A methionine on a helix of the target, an EAL domain-containing protein from Bradyrhizobium, offered a flexible, oily side chain for a binder to grip. The surrounding site mixed other nonpolar residues with several acidic ones.

Target sequence: MVDLTAETARLMKVTEAIVAELDRQGVAEAVADLGFDPLEVARVVIRAADVNLVPISRAADLMHLTDTPAETARLTKVAEAIVREMNRQGVADTLEDQDFAVMELARVVIRAADGEVVPFRRPYS

Starting minibinder, 63 residues: SVSREELERGLRRVERAVREELGTGPEARELLEAMKEFLIRIWEKYPQFFHILVERFIRMIRQ

Predicted starting complex, target first:
């Protein structure tokens, strides 16, 4: 039961990060109208992020690149899982038409999955 | 948008599922409180996702 509670809390945190980023990028209503399930995306993100636990740099919002190949590989793996799940759910074309930045989503969900609190800089990136 | 009545109904459905599947002990109460706080935030900020997340939580609990 303790594992279920902790896993569910993590899942809720990642799910909230997903819906917040969809809202920030202006696509939340469009994908919700298509029946998009952000909880399932959170599950696949957590699975992908947990394969390799290389920390992701929290450089300031002005950062431009991840400096290490391992950080880039983890971000890429999570982004691929997101795109695969968004394709499976039938929302990928809609997101492409609206220039949705999937790498930004991958970054915020990895931070949420790692248990990080947004460090003082507000608001969302 | 989701009405307050719909919010209350969704929260009651989740509470029932938790009580039936996980009981009323302290760990189940802790989980239920966290789920309710989360769903209230979704209702307030991202109401378009409220109904689907209620259904998915119920499905998850009853697995």
């Amino acid at each position: 039961m303790v594992d279920l509670t902790a896993e569910t809390a993590r899942l809720m945190k990642v799910t909230e990060a997903i819906v917040a980023e969809l809202d920030r990028q202006g696509v939340a209503e469009a994908v919700a109208d298509l029946g998009f399930d952000p909880l399932e995306v959170a599950r696949v993100v957590i699975r992908a992020a947990d394969v390799n636990l290389v920390p992701i740099s929290r450089a300031a919002d002005l950062m431009h690149l991840t400096d290490t190949p391992a950080e880039t590989a983890r971000l890429t793996k999570v982004a691929e899982a997101i795109v695969r799940e968004m394709n499976r759910q039938g929302v990928a074309d809609t997101l492409e038409d609206q220039d949705f930045a999937v790498m930004e989503l991958a970054r915020v969900v990895i931070r949420a999955a790692d248990g990080e609190v947004v460090p003082f800089r507000r608001p969302y990136s | 948008s989701v009405s307050r009545e719909e919010l209350e109904r969704g929260l009651r459905r989740v509470e029932r599922a938790v009580r039936e599947e996980l009981g009323t002990g302290p760990e189940a109460r802790e989980l239920l409180e966290a789920m309710k706080e989360f769903l209230i935030r979704i209702w307030e900020k991202y109401p378009q996702f409220f109904h689907i997340l209620v259904e998915r939580f119920i499905r998850m609990i009853r697995q």

The binder's second helix lay against that methionine, target M12, and its neighbours. The following loop met target V19, A20 and D23, and the third helix reached the target stretch from A28 to L39. All structures and binding effects here were computed, and only experiments could confirm them. Each trial mutated the best design so far, and only improvements were carried forward.

## Trial 1

A34→M + M35→I scored about level with the starting design. On the second helix, M34 reached target T5, A9 and M12, where alanine had only grazed M12. Position 35 meanwhile traded target M12 for T8, so a gain and a loss may have cancelled.

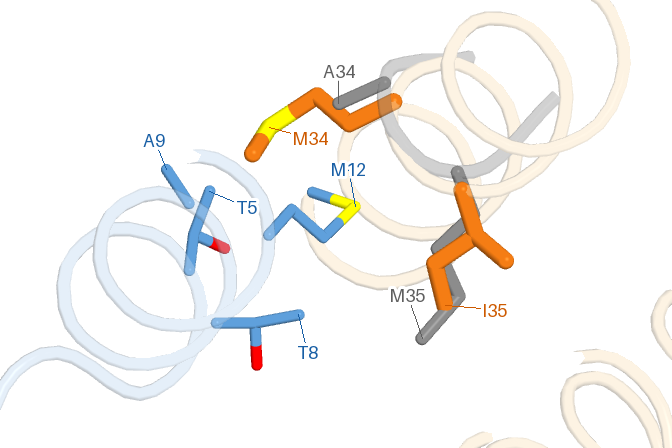
A34→M + M35→I, with old side chains in gray, new ones in orange, and target T5, T8, A9 and M12 in blue. In every panel, a dashed line is a polar contact in that particular model; some don't hold up in repeat predictions, and the text doesn't count them.

## Trial 2

L31→G + F38→D decreased predicted affinity. Glycine gave up leucine's contact with target T8. F38 had covered target M12, T15 and E16, whereas aspartate packed only against M12 and brought a negative charge near E16. Lost packing and repulsion probably both contributed.

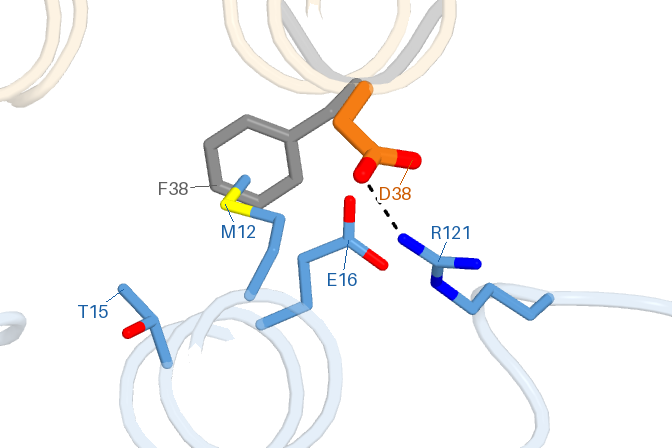
F38→D beside target M12, T15 and E16.

## Trial 3

F49→Y + I52→V scored below the starting design. On the third helix, F49 had nestled among target V19, A28, V31, A32 and P38. Tyrosine hydrogen-bonded to the target's A28 backbone and gained F36 but lost V31, suggesting that its hydroxyl fitted this nonpolar pocket awkwardly. Position 52 remained peripheral.

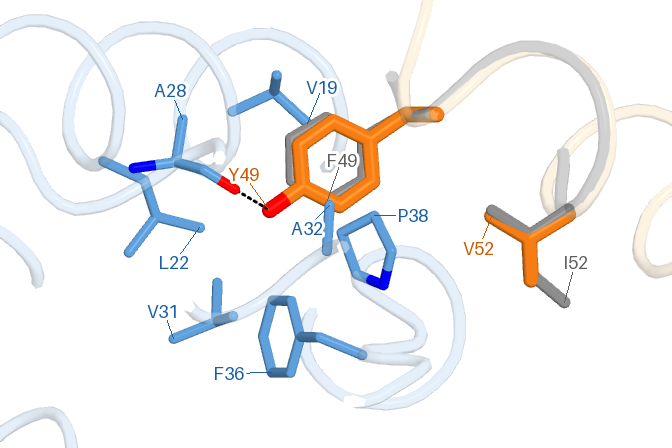
F49→Y + I52→V among target V19, A28, V31, A32, F36 and P38.

## Trial 4

With F38→A + R41→H + R56→K, predicted affinity decreased sharply. The mutations removed an aromatic ring and the arginines that had formed salt bridges with target E16 and D37. The binder could not be placed reliably, leaving its new contacts unknown.

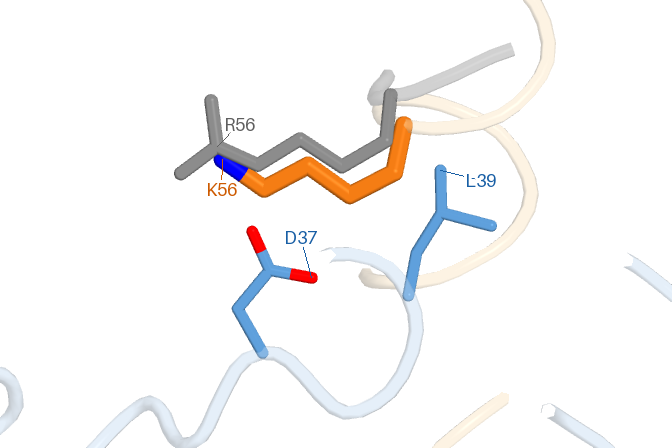
R56→K near target D37 and L39.

## Trial 5

R41→I + I42→V + Y46→S scored far below the starting design. R41 had paired with target E16, I42 had brushed target V19, and the loop's Y46 had covered target V19, A20 and D23. Smaller side chains plausibly buried less surface, though no dependable complex emerged to show it.

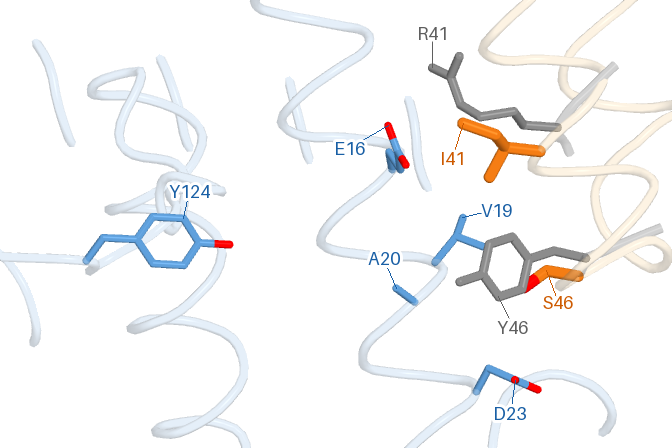
Y46→S + R41→I with target E16, V19, A20 and D23.

## Trial 6

Predicted affinity decreased with E27→K + F38→S + Y46→W. The old residues had touched target M1, the M12 patch and the V19 patch, respectively. Losing the F38 ring was a plausible cause, but the new binding arrangement was uncertain.

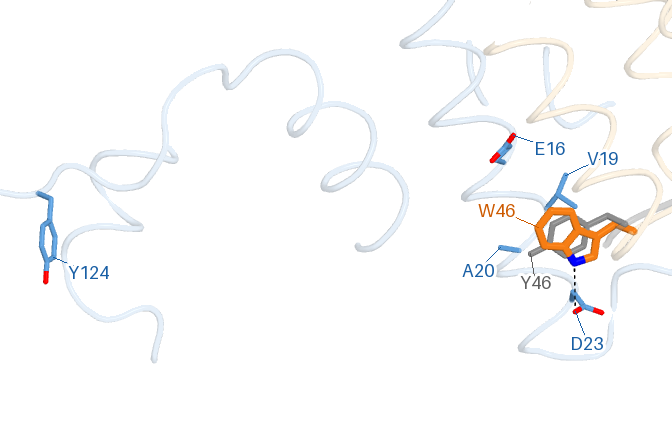
Y46→W near target V19, A20 and D23.

## Trial 7

F38→Y + L53→M scored far below the starting design. F38 and the third helix's L53 had both met target T15, with L53 also touching target P38. This region might have had little tolerance for changes in shape, although the mutant gave no trustworthy structure to inspect.

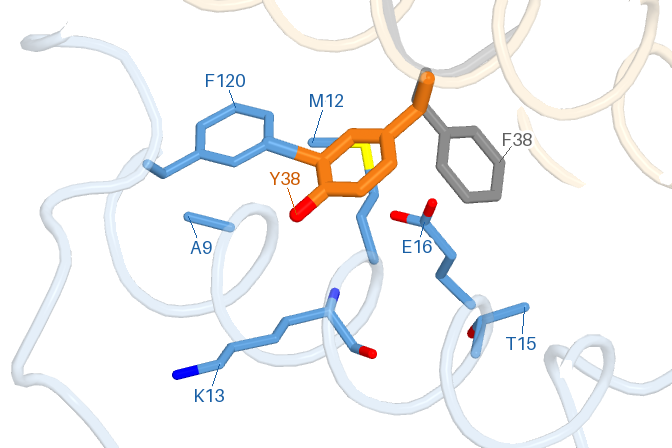
F38→Y with target M12, T15 and E16.

## Trial 8

L31→F + Y46→R + R56→L decreased predicted affinity. F31 added a contact with target F120 and R46 formed a salt bridge with target D23, while L56 lost the bridge to target D37. Elsewhere, binder F38, R41 and F49 lost packing against target T15, E16 and P38, respectively, which may have outweighed the gains.

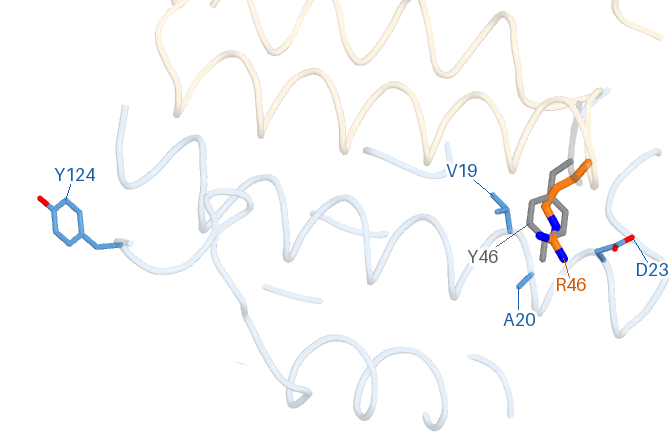
Y46→R beside target V19, A20 and D23.

## Trial 9

Y46→H + Q48→E scored above the starting design and became the best design so far. Histidine kept tyrosine's partners, and E48, early in the third helix, packed against target A28 as well as A32. Binder L31 also gained target L4, and binder I52 gained target G35. Better seating perhaps compensated for placing E48 near the target's negative D23.

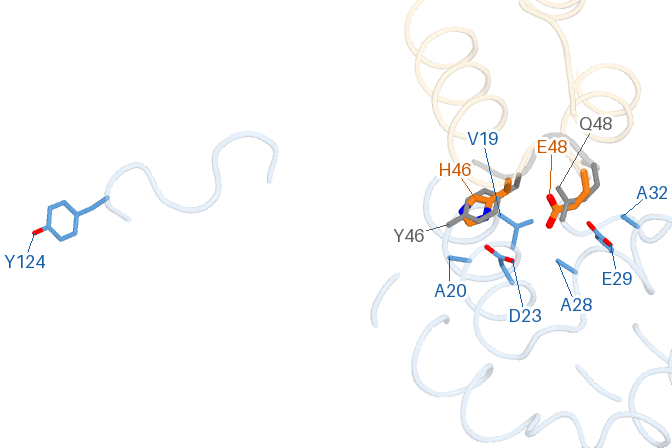
Y46→H + Q48→E with target V19, A20, D23, A28 and A32.

## Trial 10

E30→L + L31→H brought a large decrease in predicted affinity. Position 30 moved from grazing target T5 to packing against target R121. H31 hydrogen-bonded to target T5 and kept T8 but lost L4, so a polar bond may have been a poor exchange for leucine's hydrophobic contact.

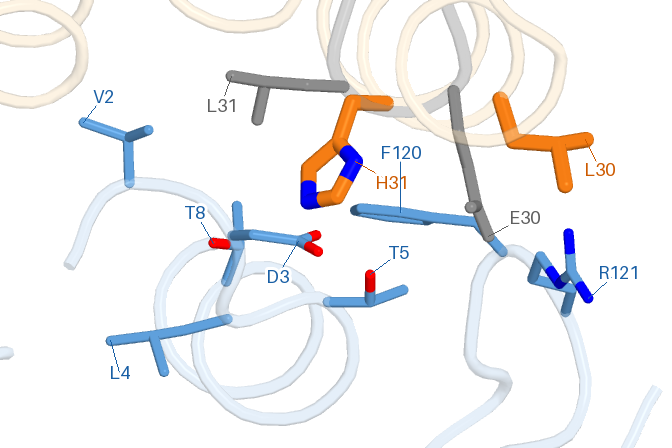
L31→H + E30→L near target L4, T5, T8 and R121.

## Trial 11

A28→S + F57→L increased predicted affinity, and both mutations were kept. Position 28 had no lasting target contact in either form. On the third helix, F57 had packed against target M12 and L39, whereas leucine only skimmed L39. The contacts did not explain the gain.

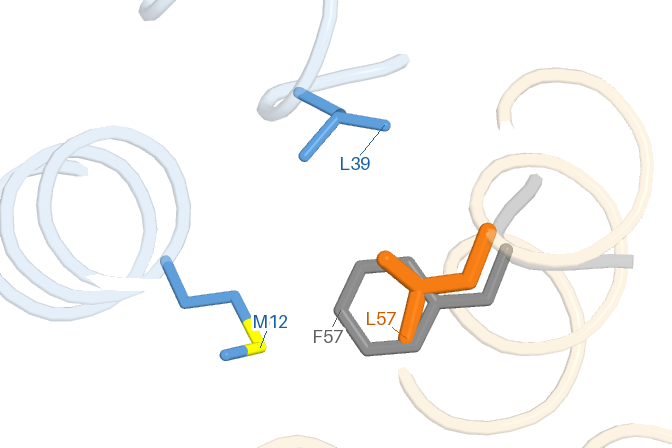
F57→L beside target M12 and L39.

## Trial 12

E27→D + M35→W + R56→F scored far below the best design so far. E27 had been marginal, but M35 had rested on target M12 and R56 had paired with target D37. Bulky rings might have crowded these sites, though the modelled complex was too uncertain to tell.

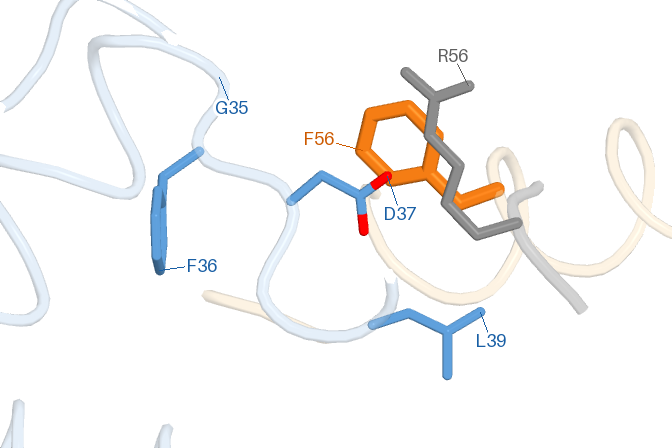
R56→F with target G35, F36, D37 and L39.

## Trial 13

After A34→L + L57→F, predicted affinity decreased. F57 regained its packing against target M12 and L39, while L34, like alanine, made only glancing contacts. This agreed with trial 11 in suggesting a preference for leucine at 57, although neither trial isolated that mutation.

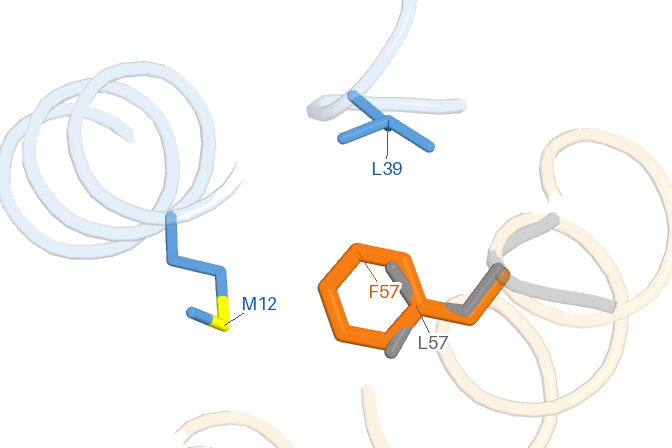
L57→F beside target M12 and L39.

## Trial 14

F38→Y + R56→S scored far below the best design so far. Tyrosine retained target M12, T15 and E16. S56 hydrogen-bonded to target D37, and binder R59 took over the salt bridge. These contacts offered no clear explanation, but the steep drop shared with trial 7 cast suspicion on tyrosine's added hydroxyl.

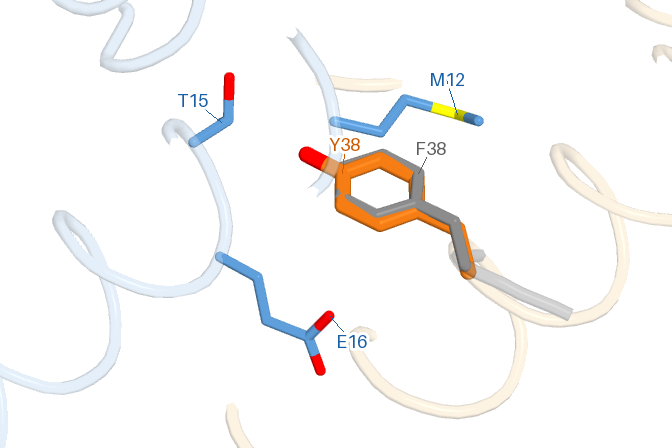
F38→Y against target M12, T15 and E16.

## Trial 15

A34→L + H46→Y + E48→Q decreased predicted affinity. Reversing trial 9 preserved the loop's partners but cost position 48 its contact with target A28, and binder I52 its contact with target G35. L34 again touched only lightly, yet it could have contributed both here and in trial 13.

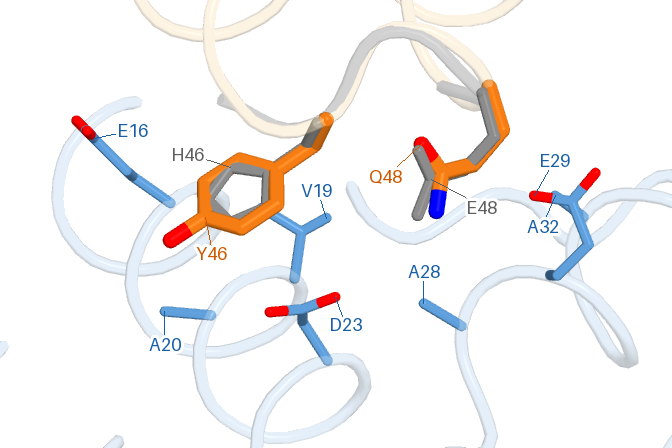
H46→Y + E48→Q with target V19, A20, D23, A28 and A32.

## Trial 16

With I52→V + L53→Y, the design scored far below the best design so far. I52 had met target G35, and L53 had sat against target T15 and P38. Tyrosine was possibly too large for that space, but no reliable binding geometry was available to check.

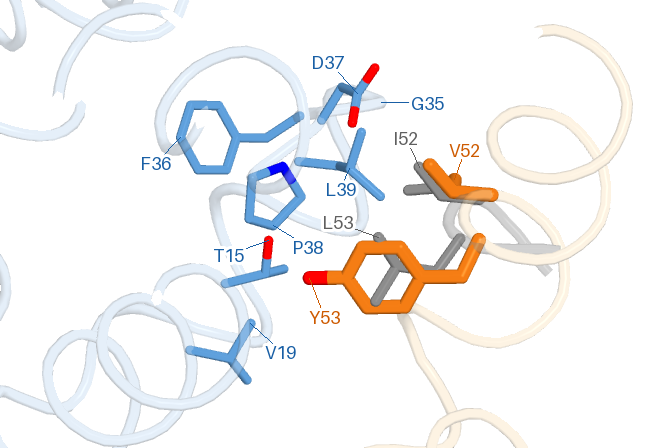
L53→Y + I52→V near target T15, G35 and P38.

## Trial 17

L22→W + F49→L + L53→I greatly decreased predicted affinity. On the first helix, W22 still met target L4. However, L49 kept only V19 and A32 of the target pocket, and I53 held target P38 but lost T15. Thinner central packing probably outweighed a new hydrogen bond from binder H46 to target D23.

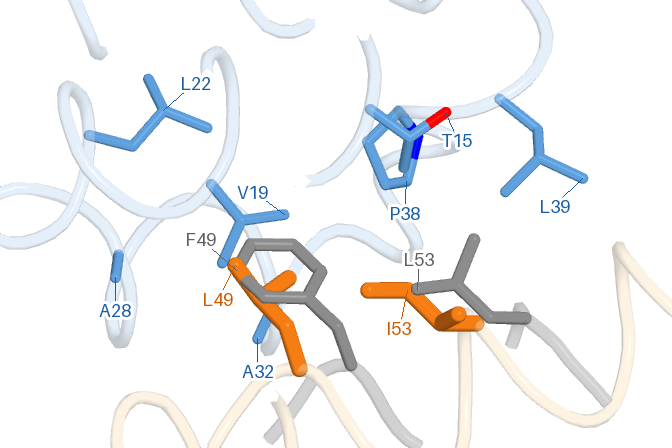
F49→L + L53→I among target T15, V19, A28, A32 and P38.

## Trial 18

E30→Q + R41→L left predicted affinity essentially unchanged and was not kept. Position 30 still touched target T5, and L41 packed against target E16 without arginine's salt bridge. That bridge therefore seemed dispensable, as can happen when water competes for the charges.

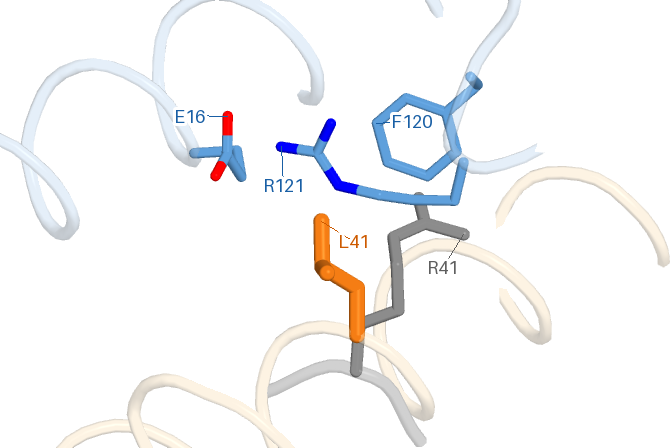
R41→L near target E16, F120 and R121.

## Trial 19

F50→Y + I52→Q + R56→S scored above the best design so far and was adopted. Position 50 made no consistent target contact, while position 52 shifted from target G35 to D37. S56 kept target L39 and hydrogen-bonded to D37, which formed a salt bridge with binder R59 instead. This polar cluster plausibly suited the aspartate, though no single mutation could be credited.

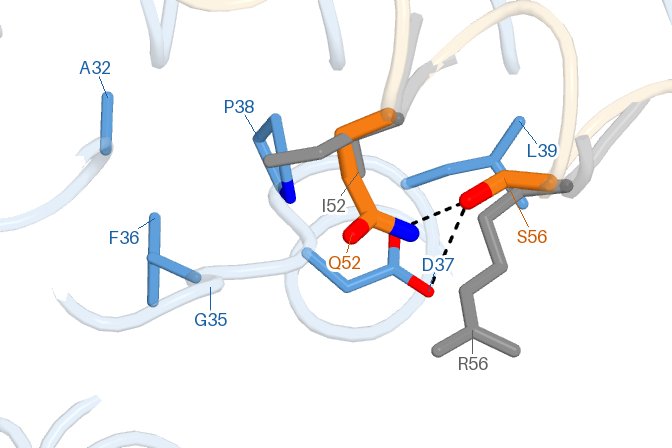
I52→Q + R56→S with target G35, D37 and L39.

## The resulting design

The design from trial 19 was the best overall and scored far above the start, with a confidently predicted interface. It carried A28→S + Y46→H + Q48→E + F50→Y + I52→Q + R56→S + F57→L.

Final sequence: SVSREELERGLRRVERAVREELGTGPESRELLEAMKEFLIRIWEKHPEFYHQLVESLIRMIRQ

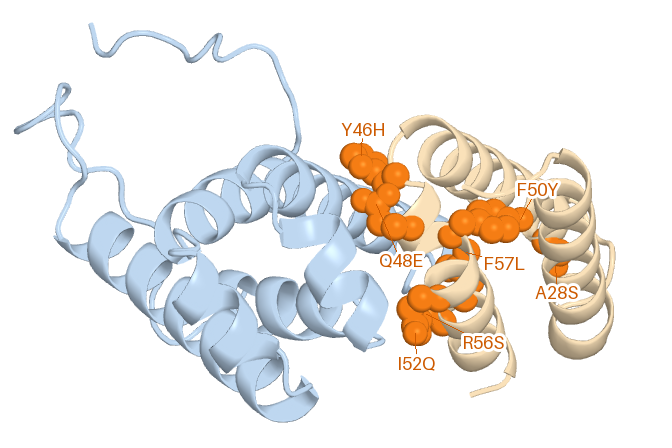
The final complex, with the target in pale blue, the binder in pale orange, and side chains that differ from the start as orange spheres.

Against this target, the predictions favored a closely fitted hydrophobic core: binder F38 over target M12, T15 and E16, binder F49 in the pocket lined by target V19, A28, V31, A32 and P38, and binder L53 against target T15, P38 and L39. Every trial that altered one of these three scored below its parent, although always alongside other mutations. Nonpolar binder residues L31, M35 and L57 extended the core toward target L4, M12 and L39, respectively.

Around the edge, the predictions favored polar side chains in combination: binder H46 with E48 near target V19 and A28, and binder Q52, S56 and R59 around target D37. Binder position 41 appeared to accept either arginine or leucine. The changes to avoid, by these predictions, were shrinking either core phenylalanine or adding a hydroxyl to it, reshaping L53, replacing L31 with glycine or histidine, and placing an acid at position 38 beside target E16.